Interviewer: How does a helical minibinder grip a surface where aromatic side chains lie among acidic ones? The target is a Clostridium HNH endonuclease signature motif containing protein, possibly just one domain of it.

Target sequence: MIYRKCSWHGCTKIINETEVYCKYHIEKADAENKKRYREYDNRRRRDEEQKKYHTFYVSKEWINLSEVIKKHFFGMCIVCWLRGYEDIECTTTHHIEELRKRFDLRLDEDNLAPLCSSCHQKVHKEYNLGHKEELNMKKILYEAINKFNKEYYS

Starting binder: DPRARREVERLFEELEELLDDPDLREVFPAENRHVADLVARLRSSESYSLEKLIRKLRRIIRYVRRLLRRYRRRRRRR

Predicted starting complex, target first:
Amino acid sequence: MIYRKCSWHGCTKIINETEVYCKYHIEKADAENKKRYREYDNRRRRDEEQKKYHTFYVSKEWINLSEVIKKHFFGMCIVCWLRGYEDIECTTTHHIEELRKRFDLRLDEDNLAPLCSSCHQKVHKEYNLGHKEELNMKKILYEAINKFNKEYYS
Amino acid sequence: DPRARREVERLFEELEELLDDPDLREVFPAENRHVADLVARLRSSESYSLEKLIRKLRRIIRYVRRLLRRYRRRRRRR
């Protein structure tokens, strides 16, 4: 009859050579294995989501639409314009409803606002503060777009 | 006010000259067309206050001049 030590780190239990873990560590090994599969699956899903967003941001459809939006607003940051600041250049076309929450709106022109770097950072800060602050910031962005369109295009 | 009217005429002329700029026409054809359409709408509208129209025209001119300056700066660096 040949015996071996339980393979769990720090365990001294002597078991039959045909086993890997003692009775107590079999349950723990199963739980750890389930945790590993869960972690692998979560990482795979996150990687797939990131690939989806990257693929969108480099797509011709997005690049063309982003340029159309910037042209429509004369290359200006819409928040700076709403505040009365002169011709502050945008650097980003922002999704008011973010891709993570509303991927179906990714190419919706009404969901897009041109922002400078500073205003883009401020918008993200407001989105992160809470639901009330996020709603208020979205309202401001939609108001800016509507006011600009009324002034220049109606 | 005849002074405001002369300024509007001057701004339209400046903008129309910018729209004829070869760099704008060849490098920025979509922007050229977009601005040309907007200029035509502004010329045909007679209900704007002259002060509002002056402000609008000046902002559009600054946009077009910014496009040209950026392109010409990049070209010189080469």

Designer: It has to cover greasy surfaces while accommodating charges. Initially, the binder's third helix meets target Lys71, Phe74 and Tyr153, while its fourth runs past Phe74, Met76, Tyr152 and several carboxylates. All structures and binding outcomes here are computed, not measured.

Interviewer: What does R62E do?

Designer: Binder Arg62, in helix 4, packs against target Asp87 and forms a salt bridge with it. With the mutation, predicted binding is weaker. No reliable pose emerges, plausibly because glutamate faces a like charge.

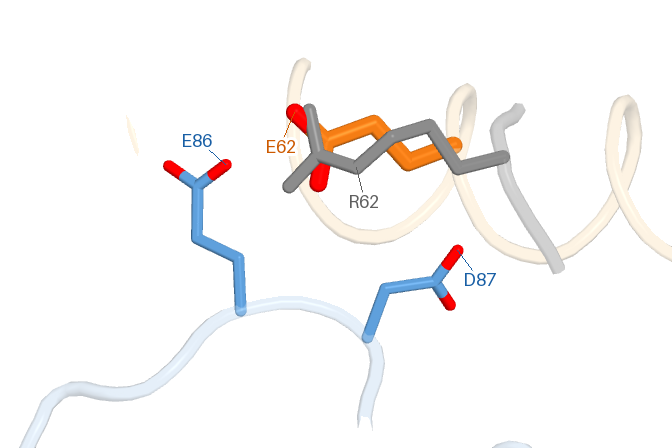
R62E near target Glu86 and Asp87, with the old side chain gray, the new one orange and target residues blue. Throughout, dashed lines are the polar contacts of just the one model drawn; some don't hold up in repeat predictions, and the text doesn't count them.

Interviewer: And L42F, in helix 3?

Designer: Binder Leu42 has no steady target contact. The variant comes out ahead in the prediction and becomes the best design so far. The phenylalanine only grazes target Tyr152, too little to explain the gain.

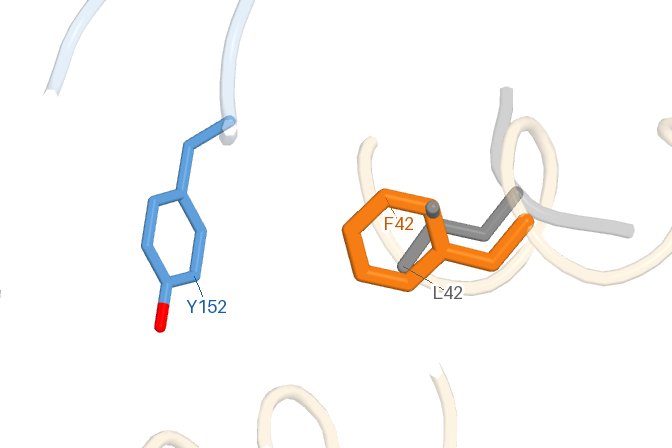
L42F beside target Tyr152.

Interviewer: What about I60Y with R62K?

Designer: In helix 4, Ile60 rests on target Phe74, while Arg62 now pairs with Glu86 and Asp87. The predicted loss is large, with no dependable pose. Lysine keeps the charge, so tyrosine's bulk is a suspect, but this pair cannot separate them.

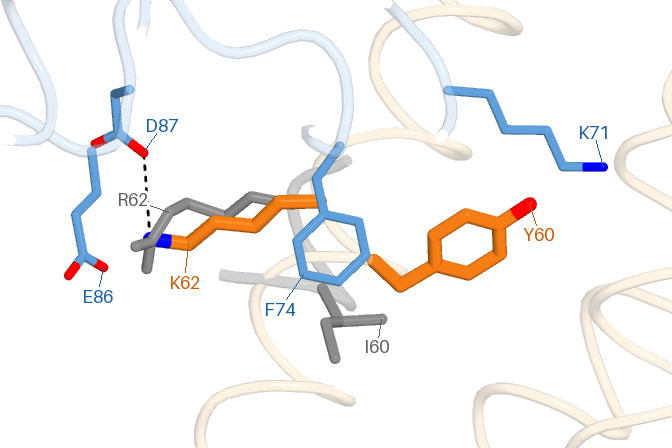
I60Y and R62K with target Lys71, Phe74, Glu86 and Asp87.

Interviewer: R59K and R66M, on the same helix?

Designer: Arg59 lies against target Met76, bridges to Glu86 and hydrogen-bonds to Tyr152. Arg66 binds Phe74's backbone and pairs with Glu89. This variant is much less likely to bind, by the model, and its placement is uncertain. Losing either arginine's hydrogen bonds could be responsible.

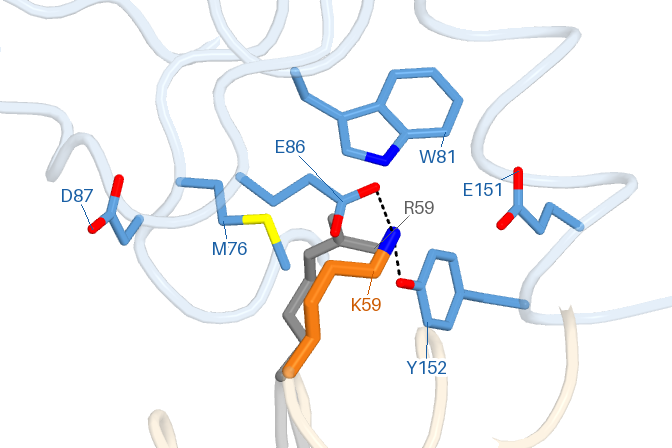
R59K among target Met76, Glu86 and Tyr152.

Interviewer: How do A30Y and R41W fare in helix 3?

Designer: Ala30 brushes target Lys71, and Arg41 leans on Tyr153. Predicted binding is far weaker. The model cannot place the binder with confidence; either new ring might crowd the interface.

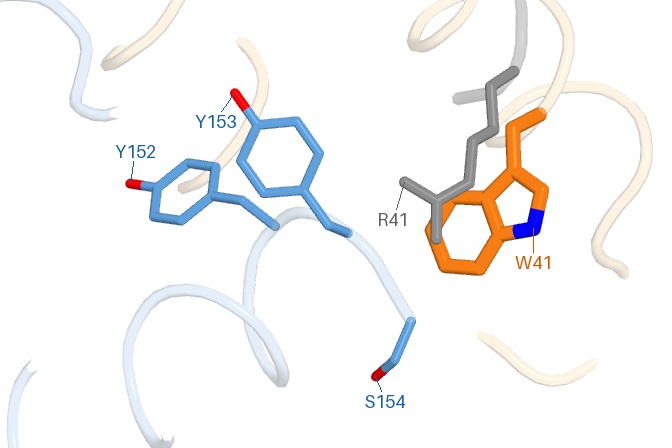
R41W near target Tyr152, Tyr153 and Ser154.

Interviewer: Suppose helix 4 takes K56F and R66I.

Designer: Lys56 packs against target Glu151 and Tyr152 and hydrogen-bonds to Glu151's backbone. Arg66 holds Phe74's backbone and Glu89. The variant falls far behind in the prediction, without a trustworthy pose. Both replacements remove a charged hydrogen-bond donor near a carboxylate, a likely cost that cannot be divided between them.

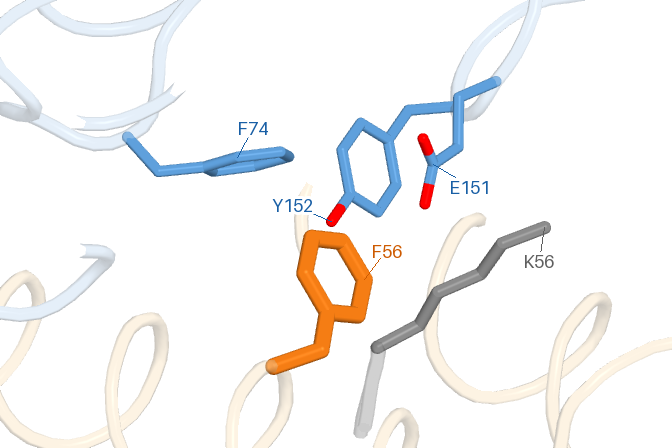
K56F with target Phe74, Glu151 and Tyr152.

Interviewer: And R62Q with Y63I?

Designer: Arg62 pairs with target Glu86 and Asp87, and its neighbor Tyr63 sits against Phe74. This is expected to be a much weaker binder. No convincing complex forms, and the missing charge, the missing ring or both may matter.

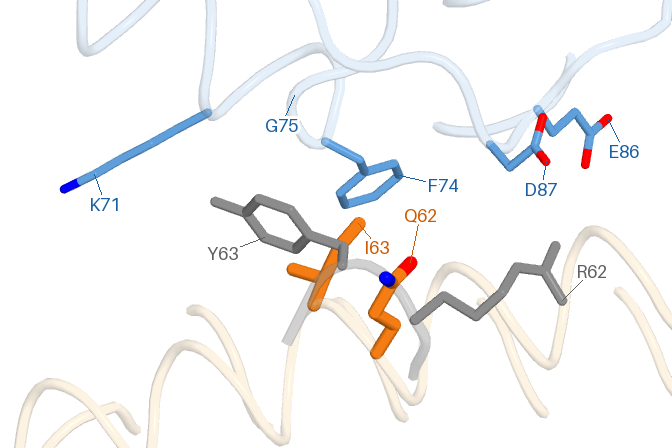
R62Q and Y63I near target Phe74, Glu86 and Asp87.

Interviewer: What happens with K52R and R59L?

Designer: Lys52, in helix 4, has no lasting target contact, while Arg59 touches Met76, Glu86 and Tyr152. The predicted gain is large, and both mutations join L42F in the best design so far. Arg52 forms a salt bridge with target Glu151, and Leu59 nestles against Phe74, Met76 and Glu86.

Binder Glu31 gains a salt bridge to Lys71, Arg55 to Glu86 and Lys56 to Glu151, although Arg62 loses its bridges. Leucine probably suits the greasy patch while other side chains satisfy the acids, but neither mutation earns the credit alone.

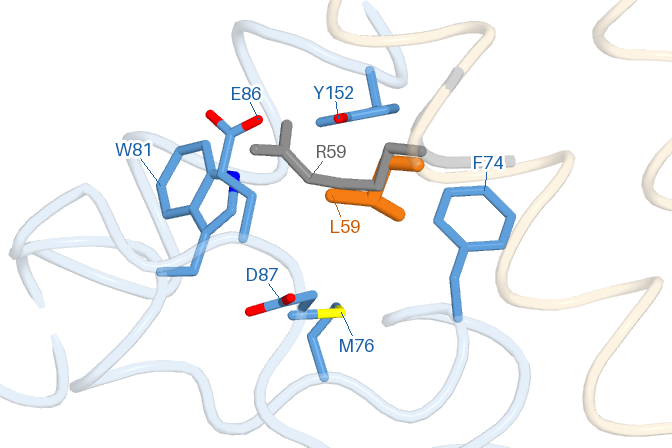
R59L among target Phe74, Met76 and Glu86.

Interviewer: What does Y63M do by itself?

Designer: It replaces the binder ring lying against target Phe74, and predicted binding is much weaker. Methionine still reaches Phe74, but helix 3 rearranges its contacts: Leu38 leaves Phe74 and Tyr153 for Tyr152, and His34 loses its hydrogen bond to Tyr153. The rigid ring may keep the binder seated in a way a flexible chain cannot.

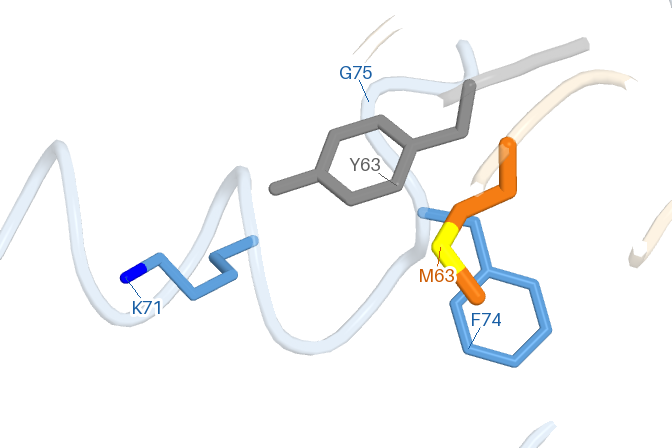
Y63M with target Lys71, Phe74 and Gly75.

Interviewer: And E31D, in helix 3?

Designer: Binder Glu31 packs against target Lys71 and pairs with its charge. The result is a large predicted loss. Aspartate keeps both interactions, so the contacts don't explain it. Its shorter reach or lower helix propensity might.

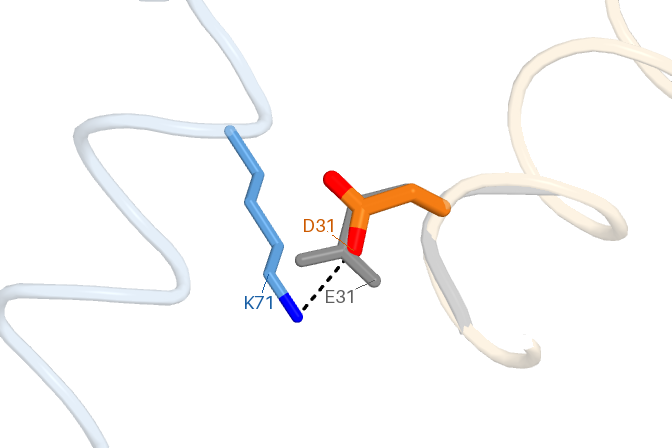
E31D beside target Lys71.

Interviewer: What about I60Y alone?

Designer: Binder Ile60 now touches both Phe74 and Tyr152 on the target. The variant is far less likely to bind, by the model. Tyrosine keeps only Phe74, binder His34 leaves Tyr153, and Leu38 leaves Phe74, despite new polar contacts elsewhere. The ring seems too large here, which could also account for the earlier result with R62K.

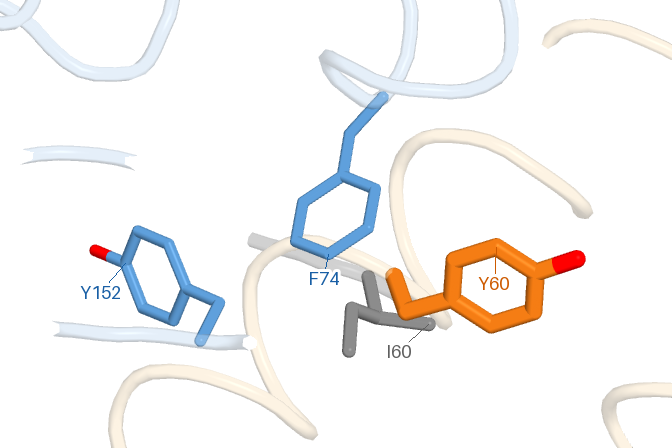
I60Y with target Phe74 and Tyr152.

Interviewer: E17R, in helix 1?

Designer: Glu17 makes no steady contact with the target. Predicted binding is about the same, and the mutation is not kept. Arginine finds no partner either, probably being too distant.

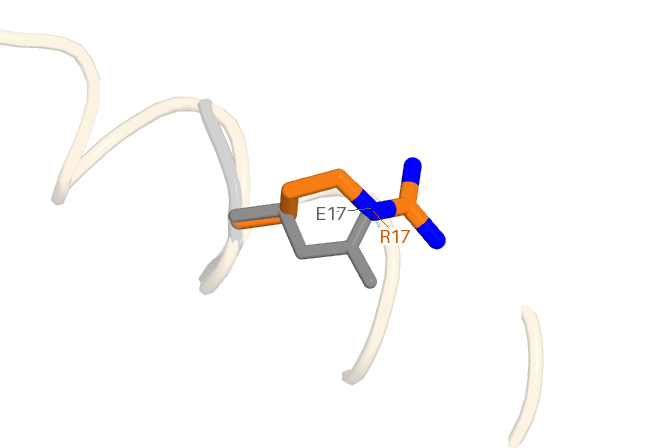
E17R, with no target residue close enough to draw.

Interviewer: How about Y48N with L59Y?

Designer: Tyr48, in a binder loop, has no regular target partner, while Leu59 covers Phe74, Met76 and Glu86. The pair comes out far behind in the prediction. Asn48 just brushes Glu151, and Tyr59 trades Phe74 for Trp81. Binder Arg62 and Arg66 gain salt bridges as Arg55 and Lys56 lose theirs. Poorer packing at 59 is plausible, though the loop mutation may contribute.

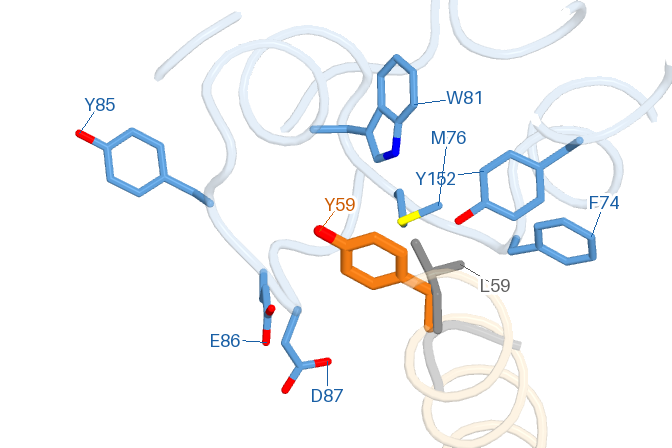
L59Y among target Phe74, Met76, Trp81 and Glu86.

Interviewer: And D20A with I54V?

Designer: Neither Asp20 in helix 1 nor Ile54 in helix 4 steadily touches the target. The prediction is essentially level, so neither mutation is retained. The smaller replacements also stay clear of the interface, which likely explains it.

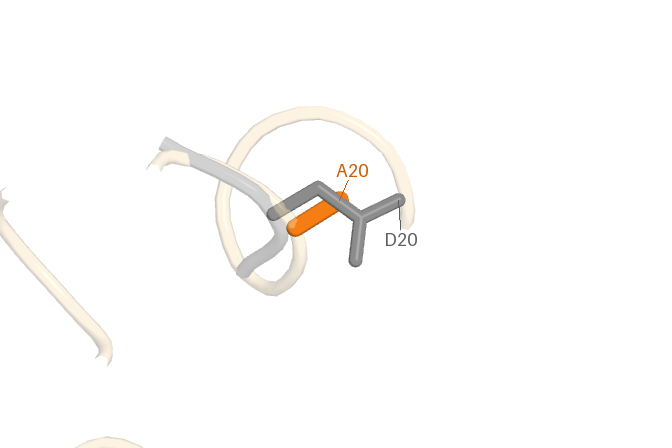
D20A, with no target residue within drawing range.

Interviewer: What does P2E change?

Designer: Pro2 sits at the start of helix 1, off the interface. There is no clear predicted gain or loss, and proline stays. Glutamate appears equally remote from the target.

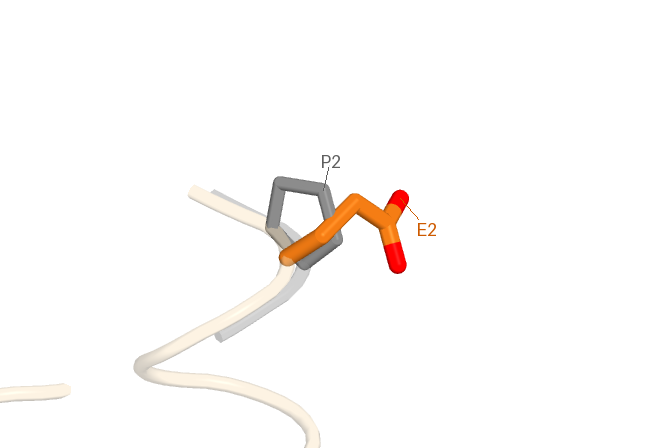
P2E, with no target residue nearby to show.

Interviewer: R55V, in helix 4?

Designer: Binder Arg55 forms a salt bridge with target Glu86. The variant is expected to bind about as well, and is not adopted. Valine only skims Glu86 and Tyr152, suggesting that this bridge is dispensable.

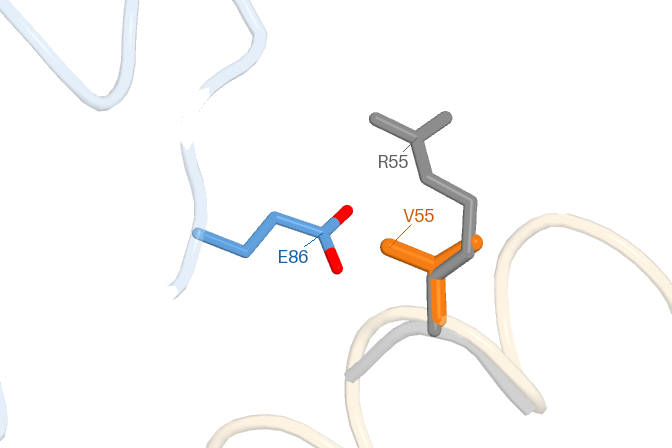
R55V near target Glu86.

Interviewer: And R52N?

Designer: Binder Arg52 pairs with target Glu151. Predicted binding is weaker. Asparagine makes no steady contact, and although binder Arg55 picks up Glu151, Lys56 loses its bridge there and Ile60 leaves Tyr152. Since lysine at 52 also lacked a partner, arginine's reach and broad charged tip probably both help.

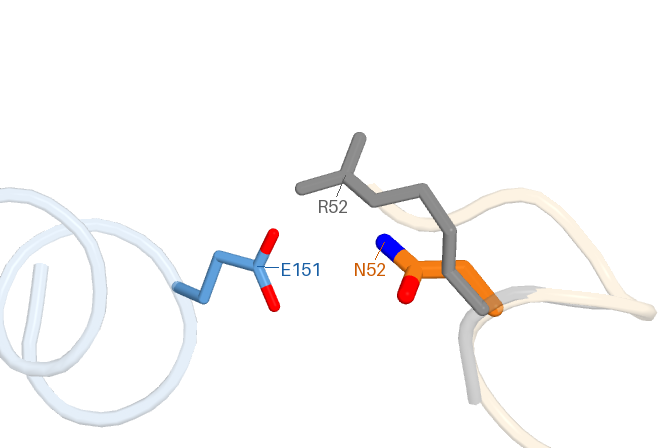
R52N near target Glu151.

Interviewer: Which design is best overall?

Designer: The one carrying L42F, K52R and R59L. Its predicted binding is far stronger than the starting binder's, and the modelled interface is confident.

Final binder: DPRARREVERLFEELEELLDDPDLREVFPAENRHVADLVARFRSSESYSLERLIRKLRLIIRYVRRLLRRYRRRRRRR

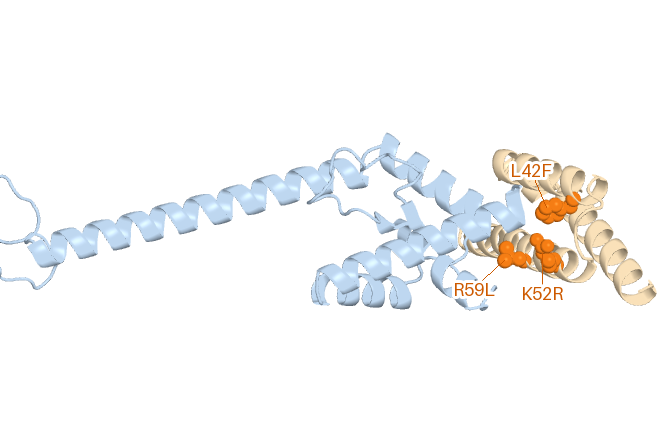
The final complex, with the target pale blue, the binder pale orange and side chains that differ from the start as orange spheres.

Interviewer: What does this target want from a binder?

Designer: The predictions favor a snug hydrophobic cover over target Phe74, made by binder Leu38, Leu59, Ile60 and Tyr63. Position 60 suits a compact branched side chain and 63 an aromatic ring. Leucine appears to suit 59, though it arrives with a second mutation. Phenylalanine is favored at 42, for unclear reasons.

Around that center, the favored design has long charged side chains: binder Glu31 for target Lys71, Arg52 and Lys56 for Glu151, Arg62 beside Glu86 and Asp87, and Arg66 and Arg70 for Glu89. Binder His34 and Arg41 hydrogen-bond to target Tyr153. Of these, only positions 31, 52 and 62 are changed singly. Position 55 tolerates valine, and the helix 1 mutations make little difference.

The predictions argue against an acid at 62, shorter side chains at 31 or 52, tyrosine at 60 and methionine at 63. Keeping a salt bridge or a greasy contact is not enough when the side chain's length or shape changes.